Side-chain replacements in a minibinder against a Novosphingobium ATPase

The target is an ATPase from Novosphingobium, or possibly one domain of it, with the sequence: MRGDASFRLAALTAAGILAWLTSCGFAQARVAEVSDQGAVLRYVAAVPGPPDKAWQVLIVPASWWEGAHSYSGSAANLALDPRPGGCFCEALPGKGGVEHMRVIHSDRGRLLRMSGALGPLQAEAIQGTLTFSLEAEQGGTRIVAEYVLAGYMRGGAGGGLGRIAPAVDAVLESQVERLAARLGGRLVQDAN

The starting design is a helical minibinder of 64 residues: MSEREKSNQKFMEILVALARKKLEKNPTPENRAEYEALYEEMKKAKGTQEGFDAFIETYLKVTK

The predicted pose of the binder on its target:
């Protein structure tokens, strides 16, 4: 691979390659679809190691979820029971708890699908389906996180779910990036 | 503050925190302007629906 013209050209024009990468730095397929009725948000991460190792981290959100994005302010209060019907929950010490999502499909090392409207979205008439898919690939595991949202979001002049989709995207992208980093990997550009 | 207002406030706080982290990692004038605009808009909103709507509009403008 070192000798082909495209690789040598890319290496010789580092500034051009860097500019291209900067231009495409926002080209991740985060908002794959948006309308006033809903949104599809999609992220791909490449991490080292087998899917089972990625699974073990995925089902412990206390180890990777950003605590500032929780009701209690601490990721230590997050727990996930990865069985169907299990809760992705947050304890609110002295005050109760929050069900962020409920597991609706779980296949160890391959797929975790949860239903719910993450965080403050649950105060609205919103439904969401968050799916993590894990697939072995050369050099590690590919993780695809896809969040499908639908429903009614209250807003001033006819606000819709599509209007807040970029903000939801920023929050969820940060969480998937943390998962990838915890596993020693990173977000990558979606081939789709 | 009503429960709806608390939820709005939490959402804005999350987005301001993201902007702060982005500024800390890469302190450009653009990232500073983004953080300051969002922080100020959040303060003005006080969780109200009208304030939340204005915050989201600002968010979309400054994050492009």
């Amino acid at each position: 691979m070192r000798g082909d013209a495209s690789f040598r050209l890319a290496a010789l024009t580092a500034a051009g390659i860097l500019a291209w990468l900067t231009s495409c730095g926002f080209a991740q397929a985060r908002v794959a679809e948006v309308s006033d009725q809903g949104a599809v948000l999609r992220y791909v991460a490449a991490v080292p190691g087998p899917p089972d190792k990625a699974w073990q981290v995925l089902i412990v959100p206390a180890s990777w979820w950003e605590g500032a994005h929780s009701y209690s302010g601490s990721a230590a209060n997050l727990a996930l029971d990865p069985r169907p019907g299990g809760c992705f929950c947050e304890a609110l010490p002295g005050k109760g708890g929050v069900e962020h999502m409920r597991v609706i499909h779980s296949d160890r090392g391959r797929l975790l699908r949860m239903s719910g409207a993450l965080g403050p979205l649950q105060a609205e008439a919103i439904q969401g389906t968050l799916t993590f898919s894990l697939e072995a690939e050369q050099g590690g595991t590919r993780i695809v996180a896809e969040y499908v949202l639908a429903g009614y979001m209250r807003g001033g002049a006819g606000g819709g779910l599509g209007r807040i989709a970029p903000a939801v995207d920023a929050v969820l992208e940060s969480q998937v990036e943390r998962l990838a980093a915890r596993l020693g990997g990173r977000l990558v550009q979606d081939a789709n | 503050m009503s429960e709806r207002e608390k939820s709005n406030q939490k959402f804005m706080e999350i987005l301001v925190a993201l902007a702060r982290k982005k500024l800390e990692k890469n302190p450009t004038p653009e990232n500073r302007a983004e953080y300051e605009a969002l922080y100020e808009e959040m303060k003005k909103a006080k969780g109200t629906q009208e304030g939340f709507d204005a915050f989201i509009e600002t968010y979309l403008k400054v994050t492009k």

The site combines a largely nonpolar helical surface on the target, including Pro120, Ile164, Pro166, Ala167, Ala170 and Val171, with loops bearing Glu66, His69, Ser70, Glu124 and Met153 to Gly156. The binder meets it with its first and third helices. All structures and changes in binding described here are computational predictions, not experimental observations.

The first variant changes the binder's Leu18 to Tyr. In the first helix, this leucine rests against the target's His69, Ala170 and Val171. The replacement is expected to hurt greatly, and the model finds no reliable way to place the binder. A rigid aromatic ring may be too large for the space that leucine fills.

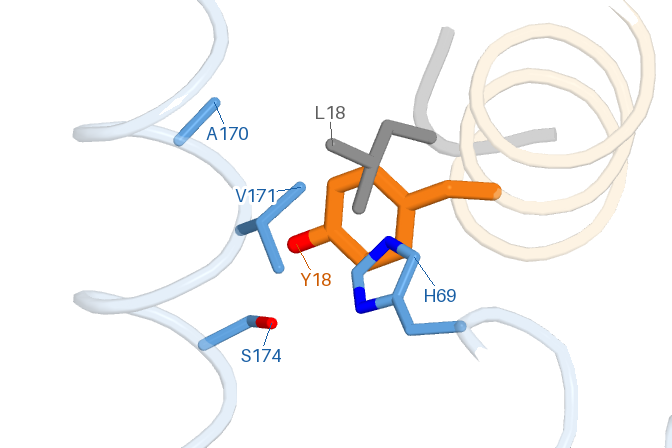
Leu18 to Tyr near the target's His69, Ala170, Val171 and Ser174, with the old side chain gray, the new one orange and target residues blue. Only one of the repeated predictions is pictured each time, with dashes for its possible hydrogen bonds; the discussion ignores those that don't recur across predictions.

The next variant changes Arg4 to His, near the start of the first helix. The arginine forms a salt bridge with the target's Glu124 but also lies against the target's Arg154, which shares its positive charge. Predicted affinity increases, and this becomes the best design so far. His4 hydrogen bonds to both target residues and still packs against Arg154, although the binder's Leu18 loses touch with His69. Histidine is mostly neutral and can both donate and accept hydrogen bonds, so it probably serves the oppositely charged pair without repelling either.

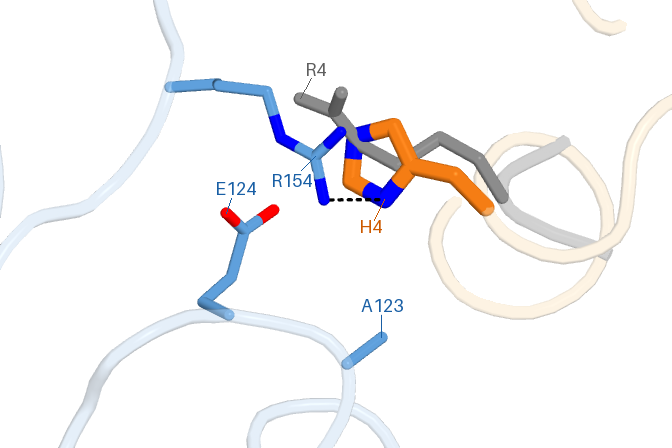
Arg4 to His, with the target's Ala123, Glu124 and Arg154.

His4 to Pro is then combined with Asp53 to Val. His4 bridges the target's Glu124 and Arg154, while Asp53, in the third helix, touches Gly155, hydrogen bonds to the backbone of Gly156, and holds Arg163 by a salt bridge and a backbone hydrogen bond. This variant is predicted to bind far worse. Pro4 only grazes Arg154, and Val53 keeps just the Gly155 contact. Proline cannot reproduce the histidine's hydrogen bonds and may disturb the helix, but the pairing leaves each replacement's share uncertain.

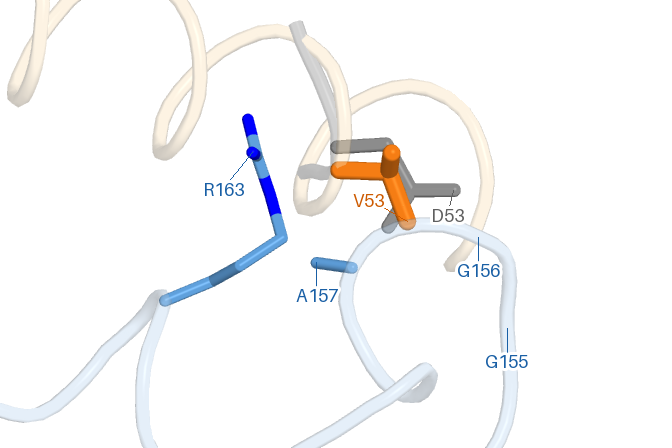
Asp53 to Val, with the target's Gly155, Gly156, Ala157 and Arg163.

Another variant changes Ile56 to Val in the third helix, where the isoleucine packs against the target's Arg163 and Ile164. The change is computed to be unfavorable. Valine reaches the same partners, but with one carbon fewer it presumably fills the space less completely.

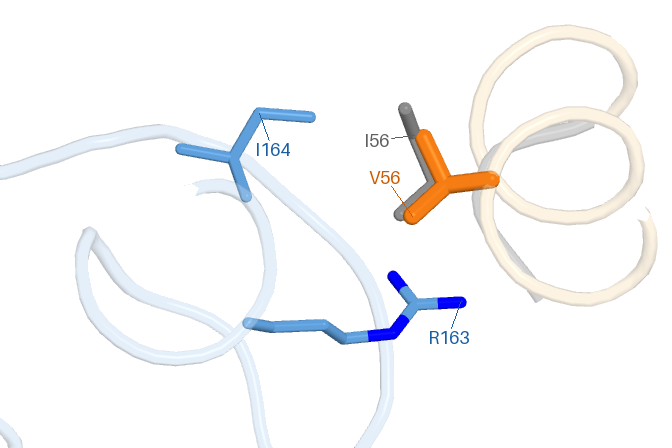
Ile56 to Val, with the target's Arg163 and Ile164.

Ser7 to Val and Ile14 to Leu come together in the first helix. Ser7 lightly brushes the target's Pro120 and Ala123, and Ile14 sits against His69, Pro120 and Val171. Predicted affinity decreases sharply. Val7 presses on Pro120 and Glu124 and Leu14 keeps the isoleucine's partners, but the binder shifts on the target. Its Lys10 loses a hydrogen bond to the Ser70 backbone, and its Phe52 leaves Met153. Added bulk at position 7, different branching at position 14, or both may displace the helix.

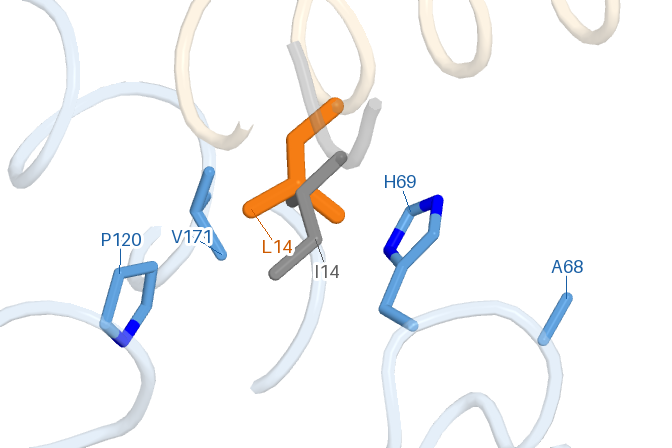
Ile14 to Leu, with the target's Ala68, His69, Pro120 and Val171.

Ile14 to Leu is next paired with Leu15 to Phe. Ile14 contacts the target's His69, Pro120 and Val171, and Leu15 lies over Ala167. By the model, this variant is much less likely to bind, and no dependable complex emerges. A ring might crowd the close approach to Ala167, although its effect cannot be separated from that of Leu14.

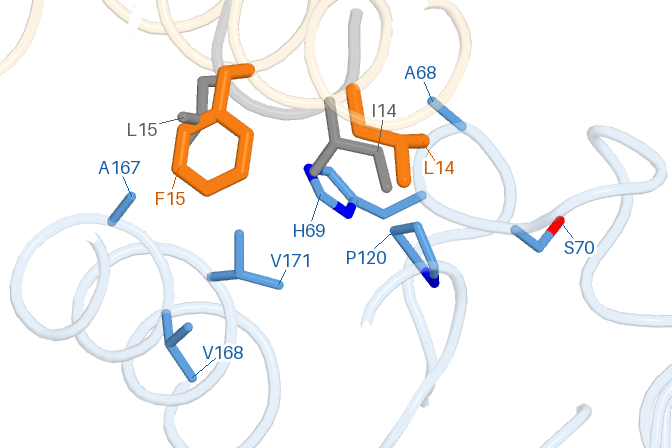
Ile14 to Leu and Leu15 to Phe, with the target's Ala68, His69, Ser70, Pro120, Ala167, Val168 and Val171.

Asp53 to Glu lengthens the acidic side chain that engages the target's Gly155, Gly156 and Arg163. Predicted affinity is essentially unchanged, and the design with only His4 replaced remains the best so far. Glu53 retains the Gly155 contact but none of the aspartate's polar bonds. Those bonds therefore seem dispensable, which casts suspicion on the proline in the earlier pair, though valine also removed a charge that glutamate keeps.

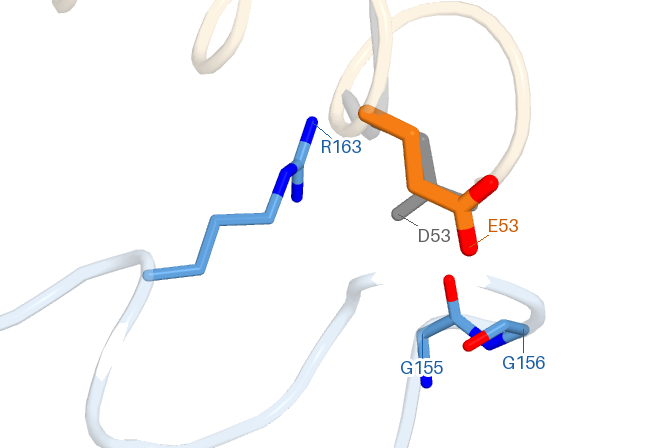
Asp53 to Glu, with the target's Gly155, Gly156 and Arg163.

The following variant changes Lys10 to Trp and Ile14 to Tyr. Lys10 hydrogen bonds to the target's Ser70 backbone and touches Pro120, beside the contacts of Ile14 with His69, Pro120 and Val171. Together the replacements are expected to hurt. Trp10 leans on His69, while Tyr14 packs against Glu66, His69 and Val171 and hydrogen bonds to Ser174 and Gln175. Neither touches Pro120, and the third helix loses contacts with Gly156 and Arg163. The rings may gain their new partners at the expense of the overall fit.

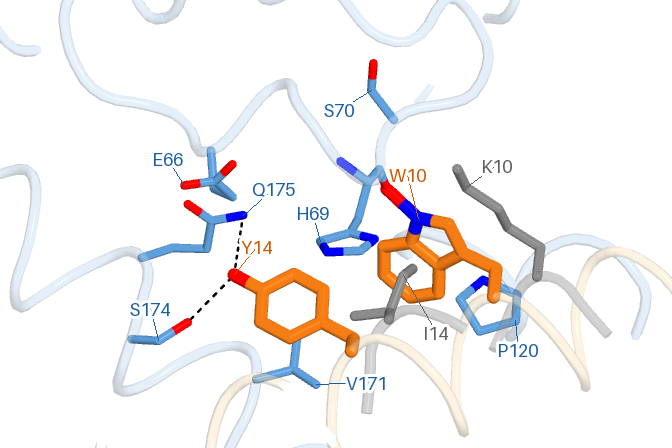
Lys10 to Trp and Ile14 to Tyr, with the target's Glu66, His69, Ser70, Pro120, Val171, Ser174 and Gln175.

His4 to Gln is tested with Lys46 to Gly. His4 bonds to the target's Glu124 and Arg154, whereas Lys46, in a binder loop, has no lasting contact with the target. The pair is computed to be strongly unfavorable, and the binder's placement becomes uncertain. Glutamine might fit less well than histidine, or glycine might loosen the loop; this variant cannot distinguish the two.

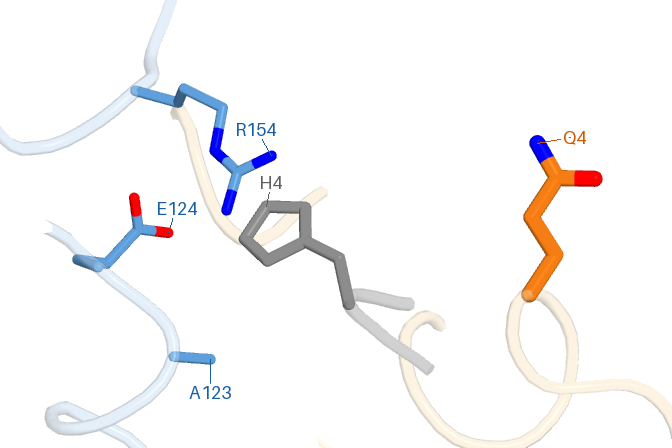
His4 to Gln, with the variant laid onto the earlier design's pose beside the target's Ala123, Glu124 and Arg154.

Leu15 to Trp alters only the side chain lying over the target's Ala167. The variant is predicted to bind much worse, with no trustworthy arrangement of the two chains. As with the pair containing Phe15, a plausible reading is that the target's helix comes too close here to admit a large ring.

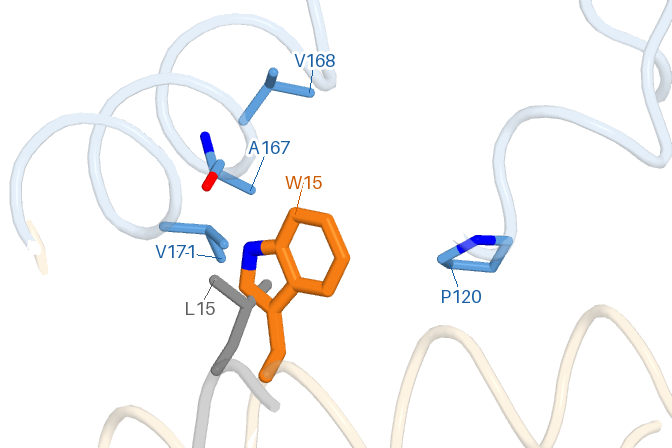
Leu15 to Trp, with the target's Pro120, Ala167, Val168 and Val171.

The next variant combines Ala17 to Ser in the first helix with Glu57 to Asp in the third. Ala17 makes no persistent contact, and Glu57 only skims the target's Arg163. By the model, the variant is more likely to bind, and both replacements join His4 in the best design so far. Ser17 hydrogen bonds to the target's His69, Asp57 forms a salt bridge with Arg163, and the binder's Leu18 regains its His69 contact. Short polar side chains may suit these spots because they lose little freedom on binding, but neither can be credited alone.

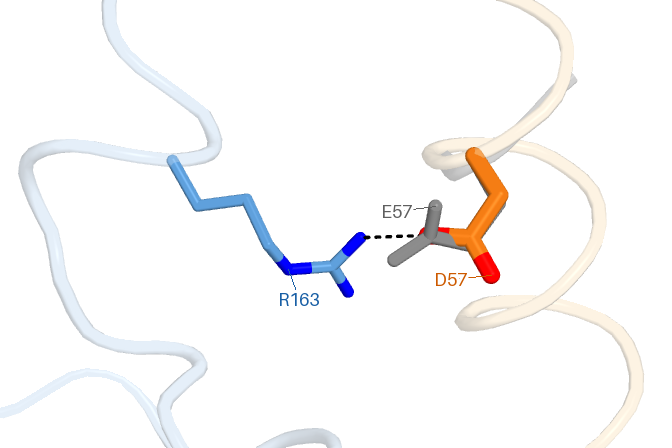
Glu57 to Asp, with the target's Arg163.

Lys46 to Gly is now made by itself, at the loop position that lies clear of the target. Predicted affinity decreases steeply. Gly46 makes no steady contact either, yet the binder moves and its Ile14 parts from the target's Pro120. The likely cause is indirect, since a more flexible loop could change how the helices are held. Glycine may thus account for the earlier result with Gln4, leaving the effect of that glutamine unknown.

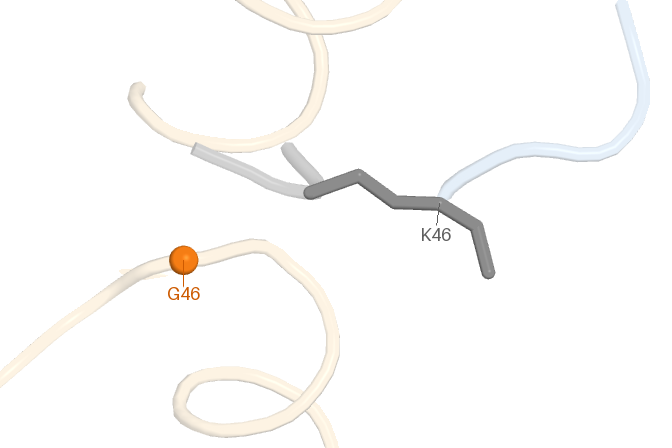
Lys46 to Gly, with the old binder laid onto the new pose and no target residue close enough to be drawn.

Asn8 to Leu replaces a first-helix residue that has no consistent partner on the target. The change is computed to be favorable and is carried forward in the best design so far. Leu8 only brushes the target's Glu124 and Met153, but the binder's Gln49 now packs against Arg154 and its Phe52 against Ile164. Leucine favors helices more than asparagine does, so it may work by steadying the binder and seating its neighbors.

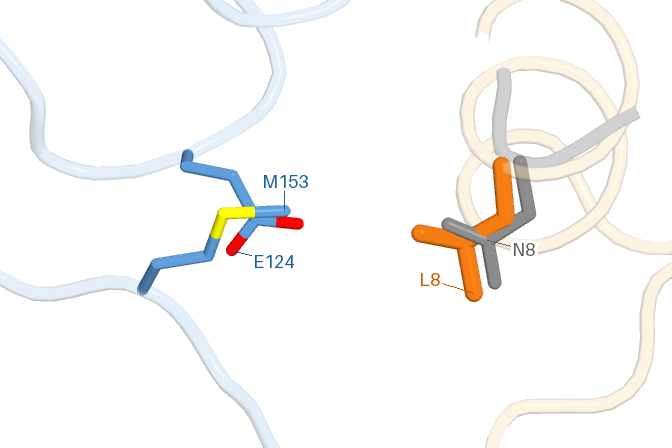
Asn8 to Leu, with the target's Glu124 and Met153.

Ser7 to Val is then made alone, where the serine lies just within reach of the target's Pro120 and Ala123. This variant is predicted to bind worse. Valine packs against both residues, but the binder's Gln49 loses its contact with Arg154. In keeping with the earlier pair containing Val7, the gap seems better suited to a small residue; valine's branching also sits poorly in a helix.

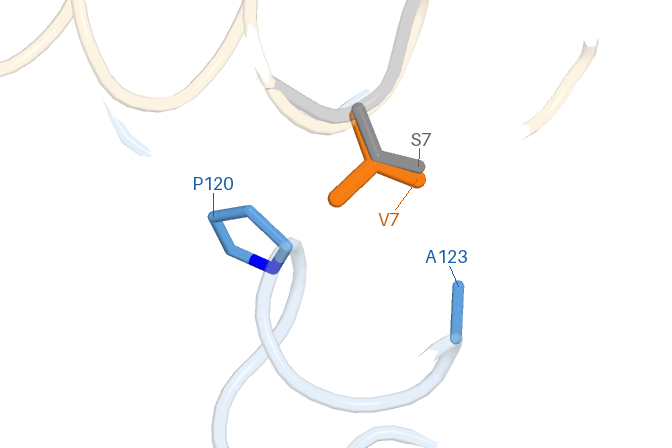
Ser7 to Val, with the target's Pro120 and Ala123.

Lys10 to Glu reverses the charge of the side chain that hydrogen bonds to the target's Ser70 backbone. The replacement is expected neither to help nor to hurt appreciably, and Lys10 is retained. Glu10 gives up that bond and makes only a glancing contact with Tyr71, while the binder's Gln49 leaves Arg154. Neither lost contact appears essential, so the Gln49 contact is unlikely by itself to explain the results at positions 7 and 8.

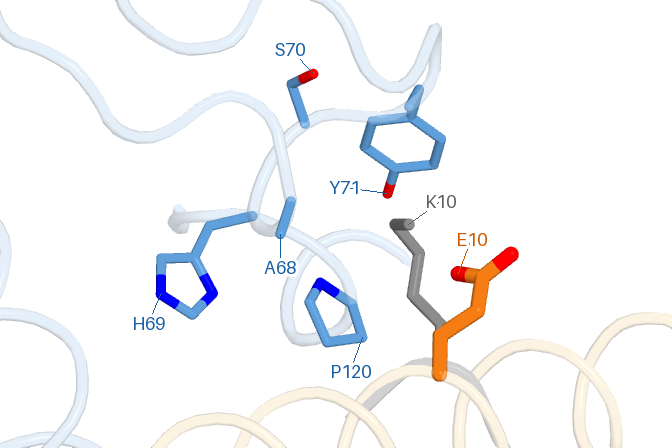
Lys10 to Glu, with the target's Ala68, His69, Ser70, Tyr71 and Pro120.

Asp57 to Tyr changes the residue that forms a salt bridge with the target's Arg163. The variant is less likely to bind, by the model. Tyr57 finds no stable partner on the target. This suggests that the charge pair is useful, although it does not show what Ser17 contributed when introduced alongside it.

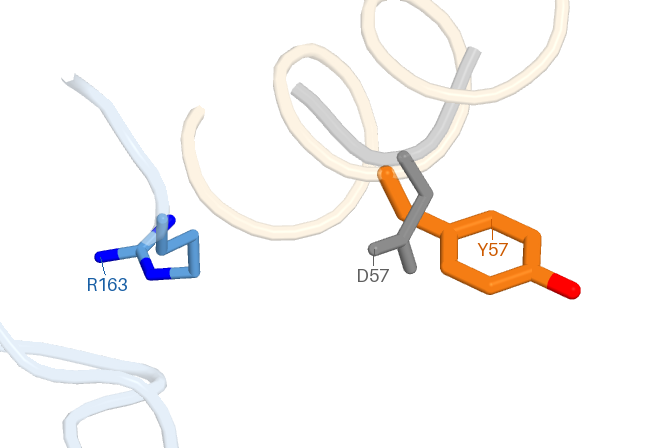
Asp57 to Tyr, with the target's Arg163.

Leu18 to Phe returns to the binder position that rests on the target's His69, Ala170 and Val171. It is expected to hurt substantially. The ring keeps His69 and Ala170 but trades Val171 for Ser174. Since tyrosine also fared badly here, the ring's size and shape are a likelier problem than the tyrosine hydroxyl.

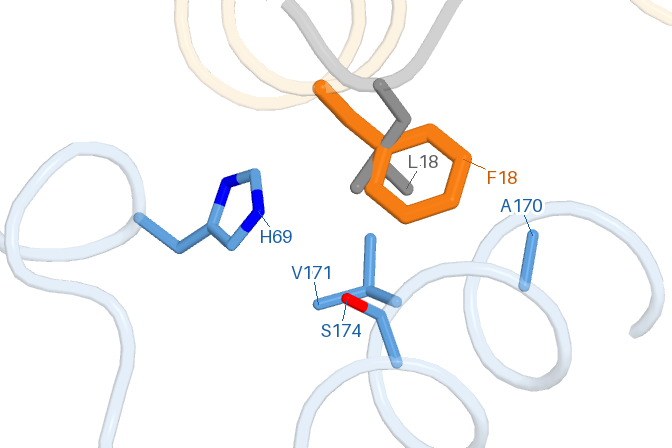
Leu18 to Phe, with the target's His69, Ala170, Val171 and Ser174.

The best design overall carries Arg4 to His, Asn8 to Leu, Ala17 to Ser and Glu57 to Asp. It is predicted to bind far better than the start, with a confidently modelled interface, and has the sequence: MSEHEKSLQKFMEILVSLARKKLEKNPTPENRAEYEALYEEMKKAKGTQEGFDAFIDTYLKVTK

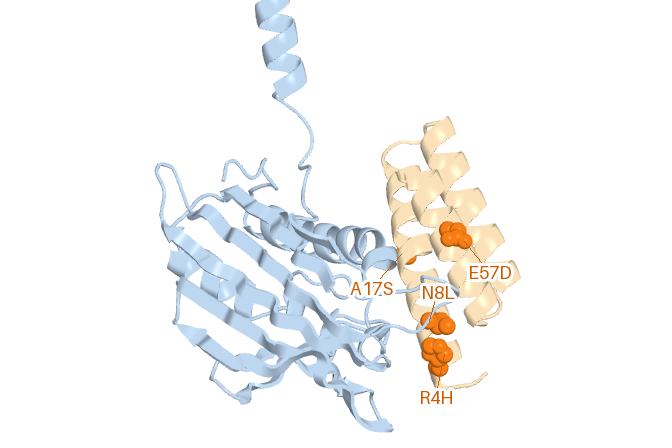
The final complex, with the target pale blue, the binder pale orange and the side chains that differ from the start as orange spheres.

For this target, the predictions favor a closely fitted nonpolar core. The binder's Phe11, Ile14, Leu15 and Leu18 cover the target's His69, Pro120, Ile164, Ala167, Ala170 and Val171, while Phe52, Ile56, Tyr59 and Leu60 extend the contact over Met153, Arg163, Ile164, Pro166 and Ala167. Leucine is preferred to the aromatic residues tried at positions 15 and 18, and isoleucine to valine at 56. Ile14 is prudent to keep, although it was only ever replaced in pairs.

Around that core, the predictions favor histidine at binder position 4, between the target's Glu124 and Arg154, aspartate at 57 facing Arg163, and leucine at 8. Ser17 belongs to a favorable pair, but its hydrogen bond is not evident in the final complex. Position 10 tolerates lysine or glutamate, and 53 either acidic residue. The model argues against a positive charge beside Arg154, valine at position 7, glycine at loop position 46, and large rings that add contacts while unsettling the fit of the helices.